# Recognizing an exposed aromatic patch on a Nudix hydrolase domain

A surface that mixes exposed aromatic rings with open peptide backbone poses a double problem: a partner must cover the nonpolar groups while giving buried polar atoms a substitute for water. The target here, a Nudix hydrolase domain-containing protein from the Terrabacteria group, presented such a surface, flanked by aliphatic side chains and several positive charges. Its partner was an 84-residue helical minibinder.

Target sequence: MVVSAGLLLHRTGPSGPEVFLAHMGGPFWRNRPRAWSIPKGLVEAGEQPDATALREFAEEIGVPAPVGAADLTDLGEFRQASGKRVRVFAAAASGFSVDTVRSNTVRLELPRGSGRFVEVPEVDDARWVGVDQARELVVAGQVPALDALVALGS

Starting binder: SLSPEEMLIKAVRTAESLEEFADAIEEVVKALARENGGDKVKVAKALKELLLKHSDDMTPLEADIVFFAIVRLLEENPDDVDLD

Predicted starting complex, target first:
């Protein structure tokens, strides 16, 4: 079973709670509905999910997460349509901002041996989004994580 | 033996690298070609249907790899490929 871990940064915005989302990179995702995601990635062997969430945030966004493991609240696991599970950790980050995303690009030879390469950034945008708008923008399986975050603020 | 769709699902669930996934997608393309008499447009259409059906289960880069395979089959620019 494949398990991912993600970091859901949140803050109080002028119109209510906001969350920090990443836009999935590449030409397939450019015009797809629900192409935004909580920054996340696979938990490696021997790695704790909270460490994964912090590591993957740095890899995908291109800057270190503005919080450490002690700042995280574990929201639990959330199931995607495939049955894959994502462990989501929340943290407040009111002072965090990113002007330009500098995600790593992946360079792939497609097909292998052809001499033809493509470069695709894993993430091509990241920004703060109001939670209500975020419910419309994220991968559908992540909406319950947003609801869990809101419930904590009650 | 596995159908092209079953091959794709297996690649999504088990590939350990993007290169391994890309190789698996080339095998899916070959299987679709066998089913469609080598007609690249029919193969691209079938692969497009699989991409749209399963993209929620793919990582972002996996979906892009499948998309580039469609682009190659159609010999078009990525911006010109109609997924809908």

All structures and binding outcomes came from computed predictions, and none was measured.

In the starting model, the binder's fourth helix made much of the contact. Its A63 and F67 lay against the target's P27–W29 segment, D64 hydrogen-bonded to the backbone of target F28, and L61, I65 and F68 covered neighboring strands. Each variant was built from the best design so far, called the baseline, and compared with it.

## E19A/D56S/I65S

Introducing E19A/D56S/I65S decreased the binder's predicted affinity. I65 had rested against target L108, whereas serine found no lasting partner. A19 only grazed target R112, and S56 gained a backbone hydrogen bond to target Q80. Lost nonpolar coverage at position 65 was a plausible cause, although the replacements were not separated.

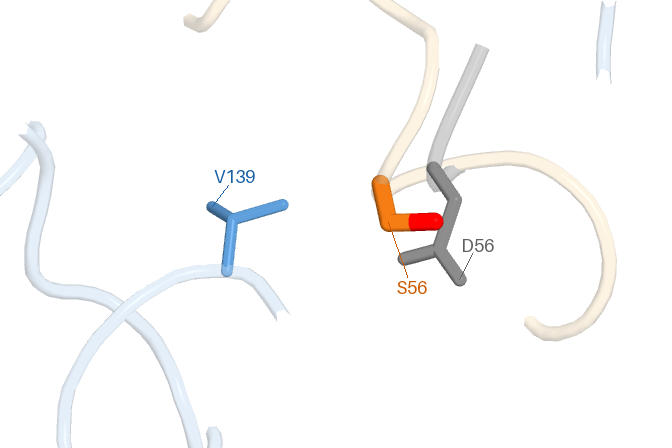
D56S is shown near target V139, with the old side chain in gray, the new one in orange and the target in blue. The close-ups each come from a single predicted structure, whose polar contacts are dashed; the text counts only contacts that most of the models share.

## E26Q

When E26Q was tried, modelled binding rose. Glutamate had touched target P111, while glutamine made no persistent contact. Binder R72 exchanged its own contact with P111 for a hydrogen bond to the backbone of target L110, and binder D84 lost its salt bridge to target R32. These mixed changes did not clearly explain the gain. E26Q was carried forward.

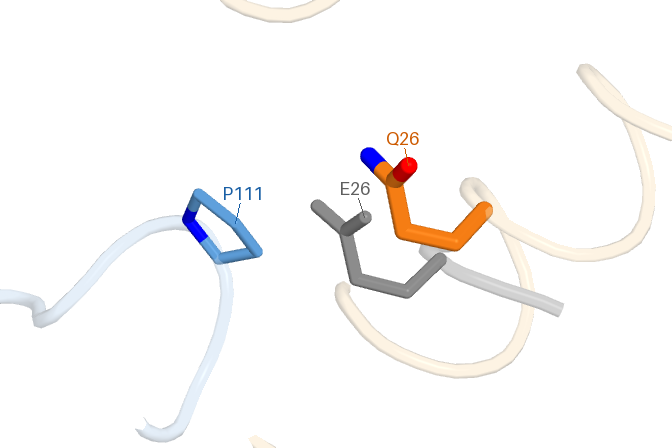
E26Q is shown beside target P111.

## V12I

After V12I, predicted affinity was about level with the baseline. The backbone hydrogen bond from V12 to target K84 gave way to glancing contacts with target S82 and K84, while binder D84 regained its salt bridge. The extra carbon appeared to find little to cover, and the replacement was not kept.

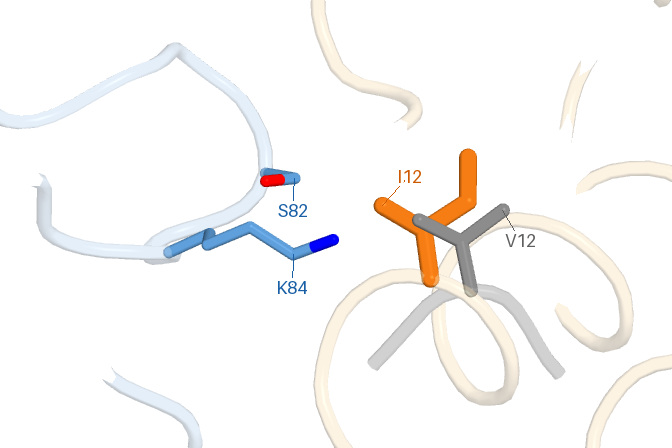
V12I is shown with target S82 and K84.

## D56L/A63F/L83W

The computed verdict on D56L/A63F/L83W was greatly reduced binding. Binder F63 met target F28 and W29, as alanine had, and W83 met F28, as leucine had. L56 touched target V139, and its backbone hydrogen bond moved from target Q80 to K40. The whole binder shifted, and its L51 lost contact with F28, suggesting that the larger side chains did not fit the original arrangement.

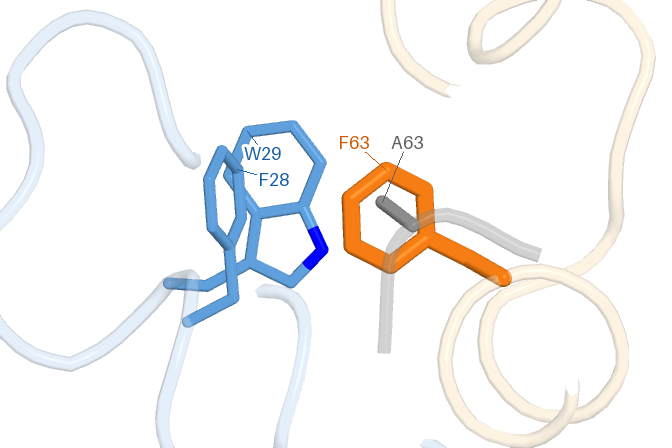
A63F is shown against target F28 and W29.

## L51I/D56N/D64L

Carrying L51I/D56N/D64L, the binder was predicted to bind far worse than the baseline. I51 still touched target F28, and N56 kept the backbone hydrogen bond to target Q80. L64 spread over target G26, F28, W29 and V120 but could not reproduce aspartate's hydrogen bond to the F28 backbone. Covering that backbone without a polar partner was a likely cost.

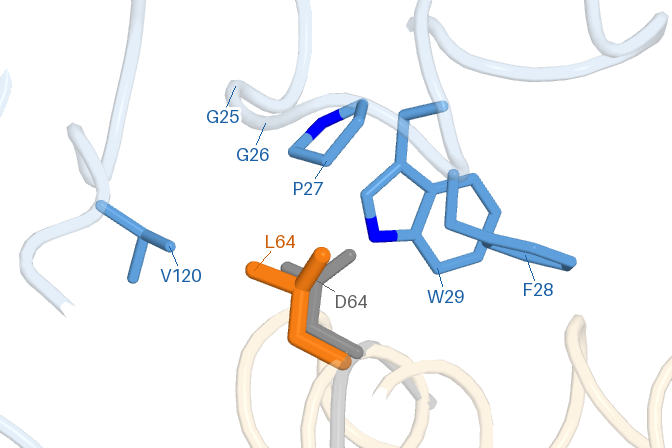
D64L is shown with target G25 through W29 and V120.

## R13Q/D57Y/D64H

Introducing R13Q/D57Y/D64H sharply decreased predicted affinity. Q13 preserved a hydrogen bond to the backbone of target S82, but Y57 lost those that aspartate had made to target A81 and S82. H64 kept the bond to target F28 while adding bulk nearby, and binder P60 lost its hold on target W29. Either the missing hydrogen bonds or crowding by histidine could have been responsible.

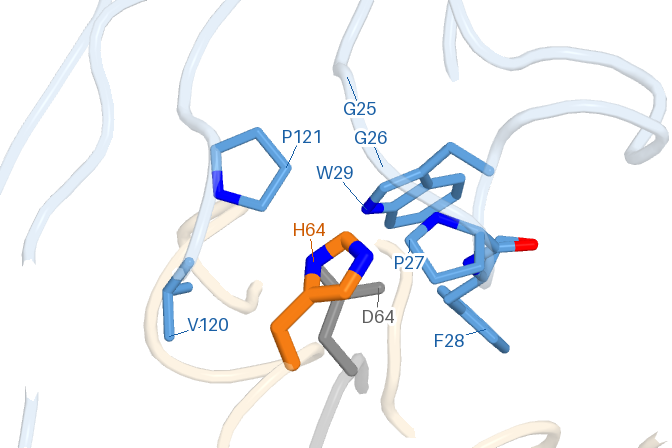
D64H is shown with target G25 through W29, V120 and P121.

## F67G

With F67G, modelled binding dropped steeply. The phenyl ring had lain against target P27 and F28, a favorable meeting of nonpolar rings. The variant could not be placed reliably on the target, so its contacts were unknown. Glycine removed that surface and may also have destabilized the fourth helix.

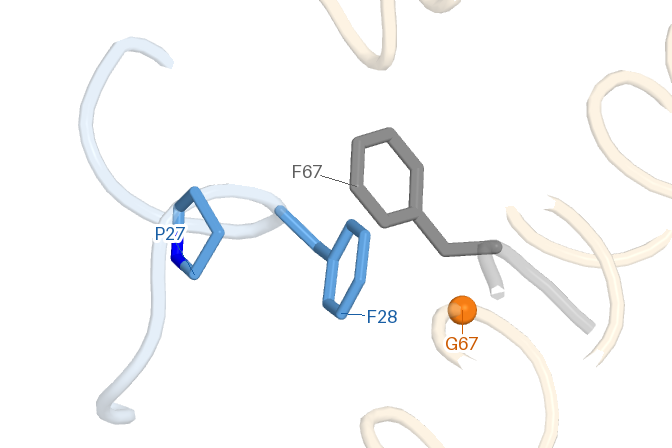
F67G is shown beside target P27 and F28.

## R13I/A63Y/R72D

After R13I/A63Y/R72D, the binder showed a large loss in predicted affinity. I13 and D72 gave up the arginines' hydrogen bonds to the backbones of target S82 and L110, respectively. Y63 reached beyond target F28 and W29 to R32, while binder L51 and S55 came away from F28. As in the variant containing A63F, a large ring at position 63 may have pushed the third helix off the patch.

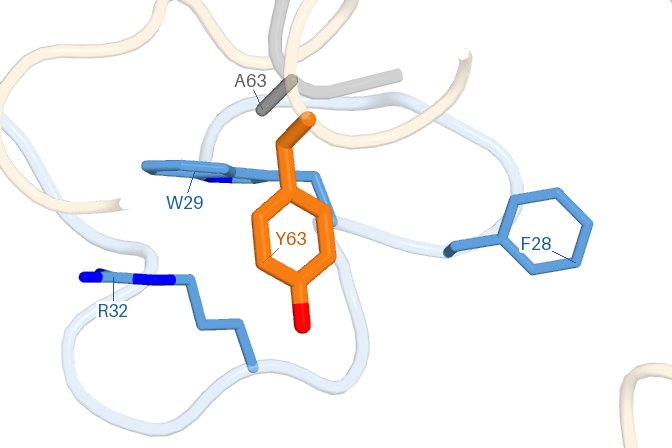
A63Y is shown with target F28, W29 and R32.

## F68Y

The verdict on F68Y was essentially unchanged predicted binding. Tyrosine covered target P27, L110 and V118 just as phenylalanine had. The shared ring apparently did the work, since the hydroxyl found no hydrogen-bond partner on the target. The baseline retained F68.

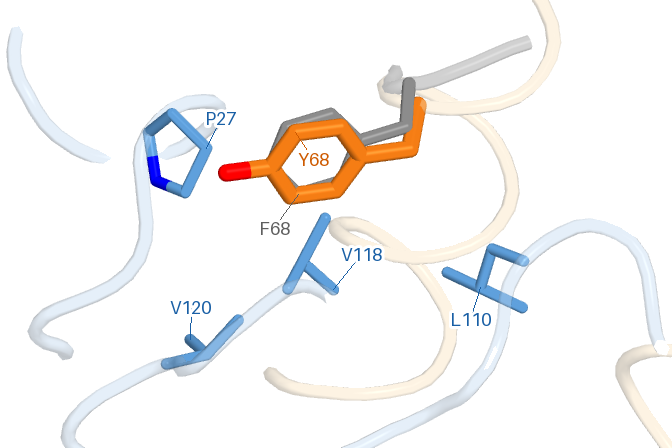
F68Y is shown among target P27, L110, V118 and V120.

## V12I/L18N/D64N

Carrying V12I/L18N/D64N, the binder was predicted to bind better than the baseline. N64 kept the hydrogen bond to the backbone of target F28, added one to that of G25, and touched target V120. An amide can both donate and accept hydrogen bonds, whereas a carboxylate only accepts, so asparagine suits a stretch of exposed peptide groups.

N18 stayed against target L108, I12 only brushed target K84, and binder D57 gained a hydrogen bond to target Q80. V12I had been neutral alone, but the effects of L18N and D64N could not be separated. All three replacements entered the baseline.

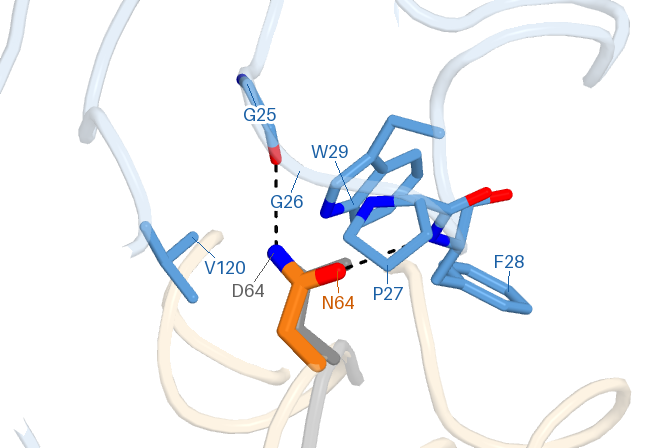
D64N is shown with target G25 through W29 and V120.

## P60A

Introducing P60A increased predicted affinity. Like proline, alanine touched target M24 and made a backbone hydrogen bond to target W29. Elsewhere, binder D57 gained a backbone hydrogen bond to target Q80, and R13 lost its bond to target S82. The local contacts did not explain the gain, though removing the proline ring may have let the helix settle more comfortably. P60A was carried forward.

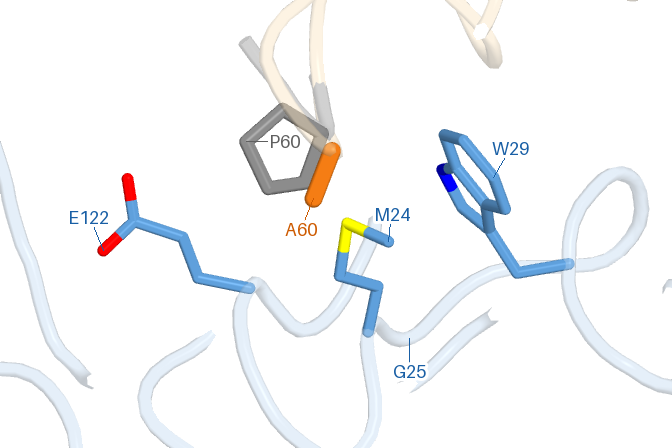
P60A is shown with target M24, G25, W29 and E122.

## L61M

When L61M was tried, modelled binding held about steady. Methionine preserved leucine's contacts with target V106 and V120 but not with E122. Either nonpolar side chain seemed adequate to cover the valines, and L61 remained.

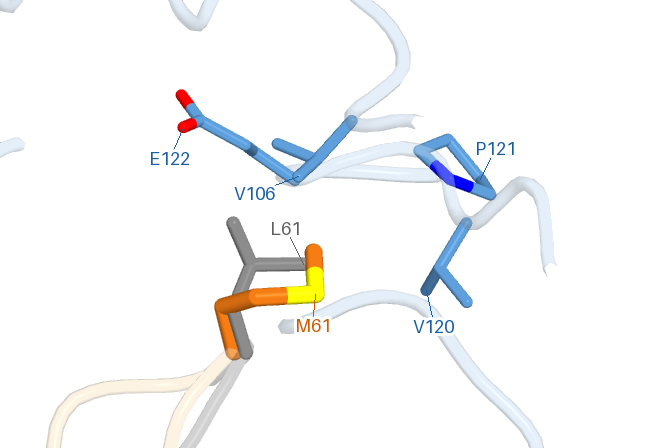
L61M is shown with target V106, V120, P121 and E122.

## L51W

After L51W, predicted affinity fell far below the baseline. Tryptophan still touched target F28, but binder R13, E19 and D56 lost interactions with target V2, R112 and V139, respectively. New contacts, including a salt bridge from binder E75 to target R116, did not compensate. Such scattered changes suggested that the bulky indole altered how the binder sat.

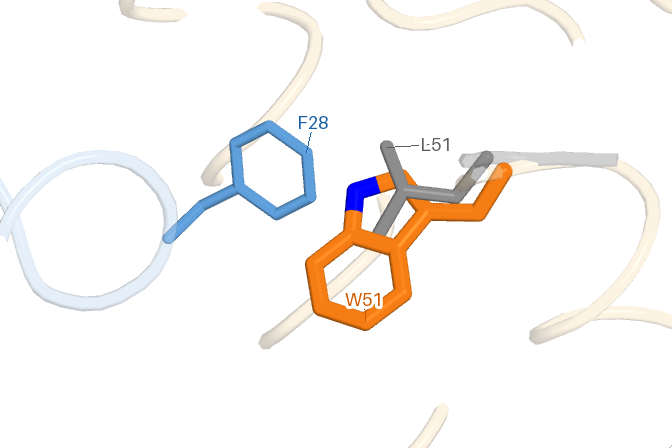
L51W is shown against target F28.

## R13Q/S55N/A60V

The computed verdict on R13Q/S55N/A60V was reduced binding. N55 added a contact with target W29, and V60 reached target G25 and E122. Q13 hydrogen-bonded to target S82 in place of V2. Meanwhile, binder L52 left target F28, and D57 lost its hydrogen bonds to target Q80. Enlarging the small residues may have disturbed their neighbors, but no single replacement could be blamed.

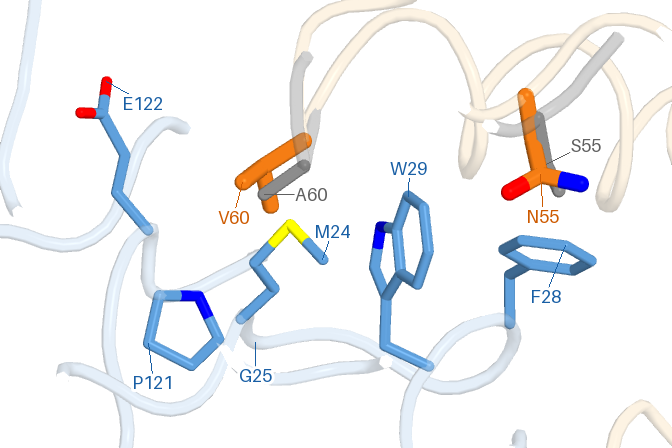
A60V and S55N are shown with target M24, G25, F28, W29 and E122.

## N64L

Carrying N64L, the binder was predicted to bind far worse than the baseline. Leucine touched target G26 through W29 and V120, but the hydrogen bonds to the G25 and F28 backbones disappeared. This variant isolated leucine at position 64, previously seen only in combination. Because leucine and asparagine are similar in size, the result pointed to a need for hydrogen bonding that wider nonpolar contact could not meet.

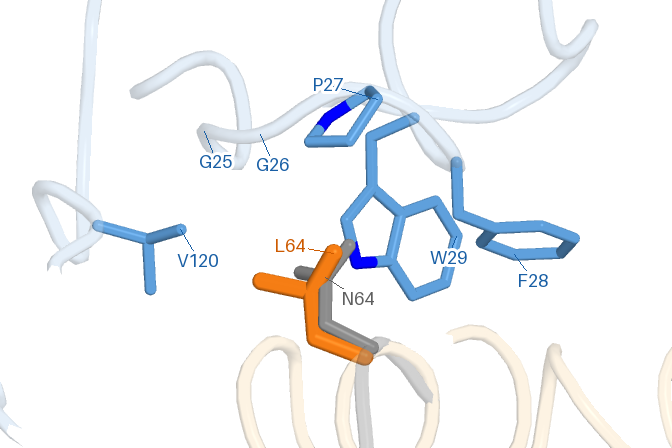
N64L is shown with target G25 through W29 and V120.

## E19Y

Introducing E19Y left predicted affinity about unchanged. Glutamate had leaned on target R112; tyrosine also reached target L108 and E109 and hydrogen-bonded to the E109 backbone. Added contacts at this edge of the interface may have only repaid the cost of displacing water and fixing a side chain. E19 was retained.

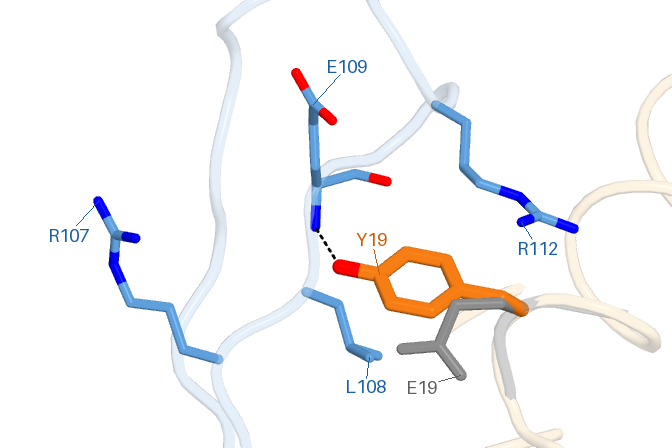
E19Y is shown with target R107, L108, E109 and R112.

## I12Q/E16D/A60Y

With I12Q/E16D/A60Y, modelled binding dropped. Q12 made a backbone hydrogen bond to target K84, and D16 lost the faint contacts of glutamate. Y60 extended to target S37, E60, E122 and V123, hydrogen-bonding to S37 and the backbone of target I38. However, binder R13, E19 and D57 each lost an interaction. As with valine, accommodating a larger residue at position 60 may have cost more than it returned, although the other replacements could have contributed.

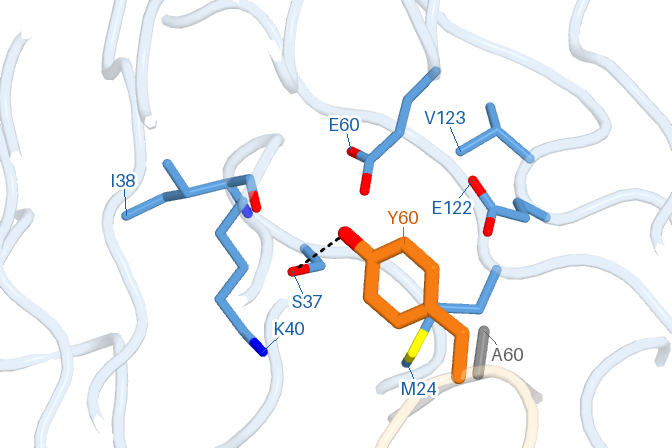
Binder A60Y is shown with target M24, S37, I38, K40, E60, E122 and V123.

## E19A

After E19A, predicted affinity roughly matched the baseline, and the replacement was not kept. Glutamate's contact with target R112 gave way to a backbone hydrogen bond to the same residue. Position 19 thus tolerated both smaller and larger side chains. This also suggested that the loss with E19A/D56S/I65S arose from D56S or I65S, though the baseline had since changed.

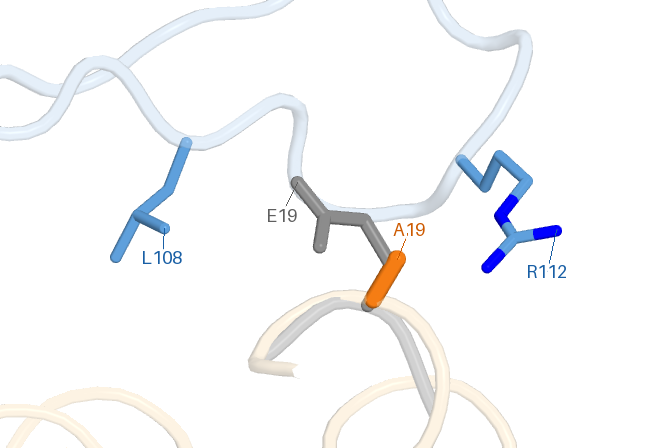
E19A is shown near target L108 and R112.

## L51W/S55V/D79K

The verdict on L51W/S55V/D79K was greatly reduced predicted binding. W51 and V55 both remained against target F28, with valine also reaching W29, while binder D57 lost its hydrogen bonds to target Q80. Reversing the charge at position 79 removed the salt bridge to target R30. L51W alone had caused a large loss, so the cost of the other replacements remained uncertain.

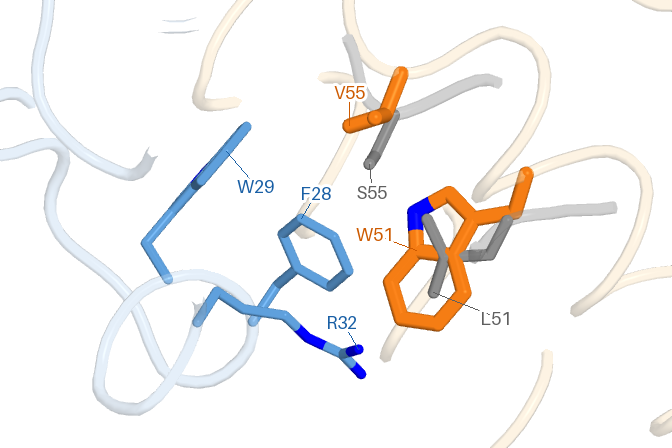
S55V and L51W are shown with target F28, W29 and R32.

## The final design: V12I/L18N/E26Q/P60A/D64N

The best design was the baseline established by P60A. It was predicted to bind far better than the starting binder, and its interface was modelled with confidence.

Final binder: SLSPEEMLIKAIRTAESNEEFADAIQEVVKALARENGGDKVKVAKALKELLLKHSDDMTALEANIVFFAIVRLLEENPDDVDLD

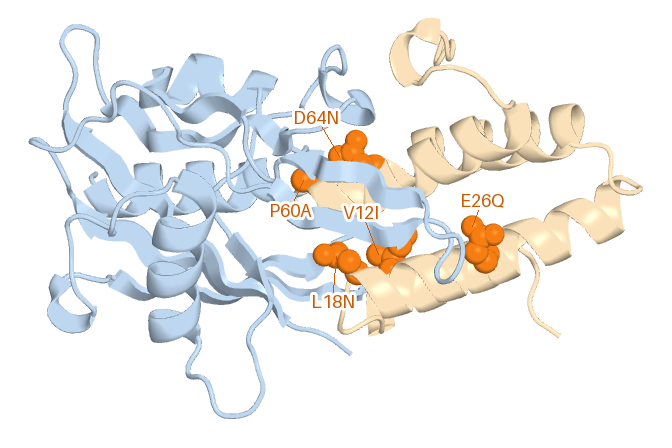
The final complex is shown with the target in pale blue, the binder in pale orange and the side chains that differ from the start as orange spheres.

## What the target asked of a binder

The predictions favored a close nonpolar fit around target P27, F28 and W29, supplied by an aromatic ring at binder position 67, leucines at 51, 52 and 83, and small residues at 55 and 63. Nearby, alanine was the best residue tried at 60. The target's strands were covered by binder I65, leucine or methionine at 61, and phenylalanine or tyrosine at 68.

Where the target exposed its backbone, the favored designs offered compact polar side chains: N64 for target G25 and F28, and D57 for target A81 and S82. They also carried glutamine at 26, for reasons the contacts left unclear, and the final design paired binder D23, E62 and D79 with target R112, K84 and R30. Binder position 19 was permissive.

The clearest things to avoid were glycine at 67, leucine at 64 and tryptophan at 51. Combined replacements argued less directly against bulky residues at 60 and 63, tyrosine at 57 and serine at 65. Overall, the predictions favored matching the size and polarity of each part of the site over simply adding contacts.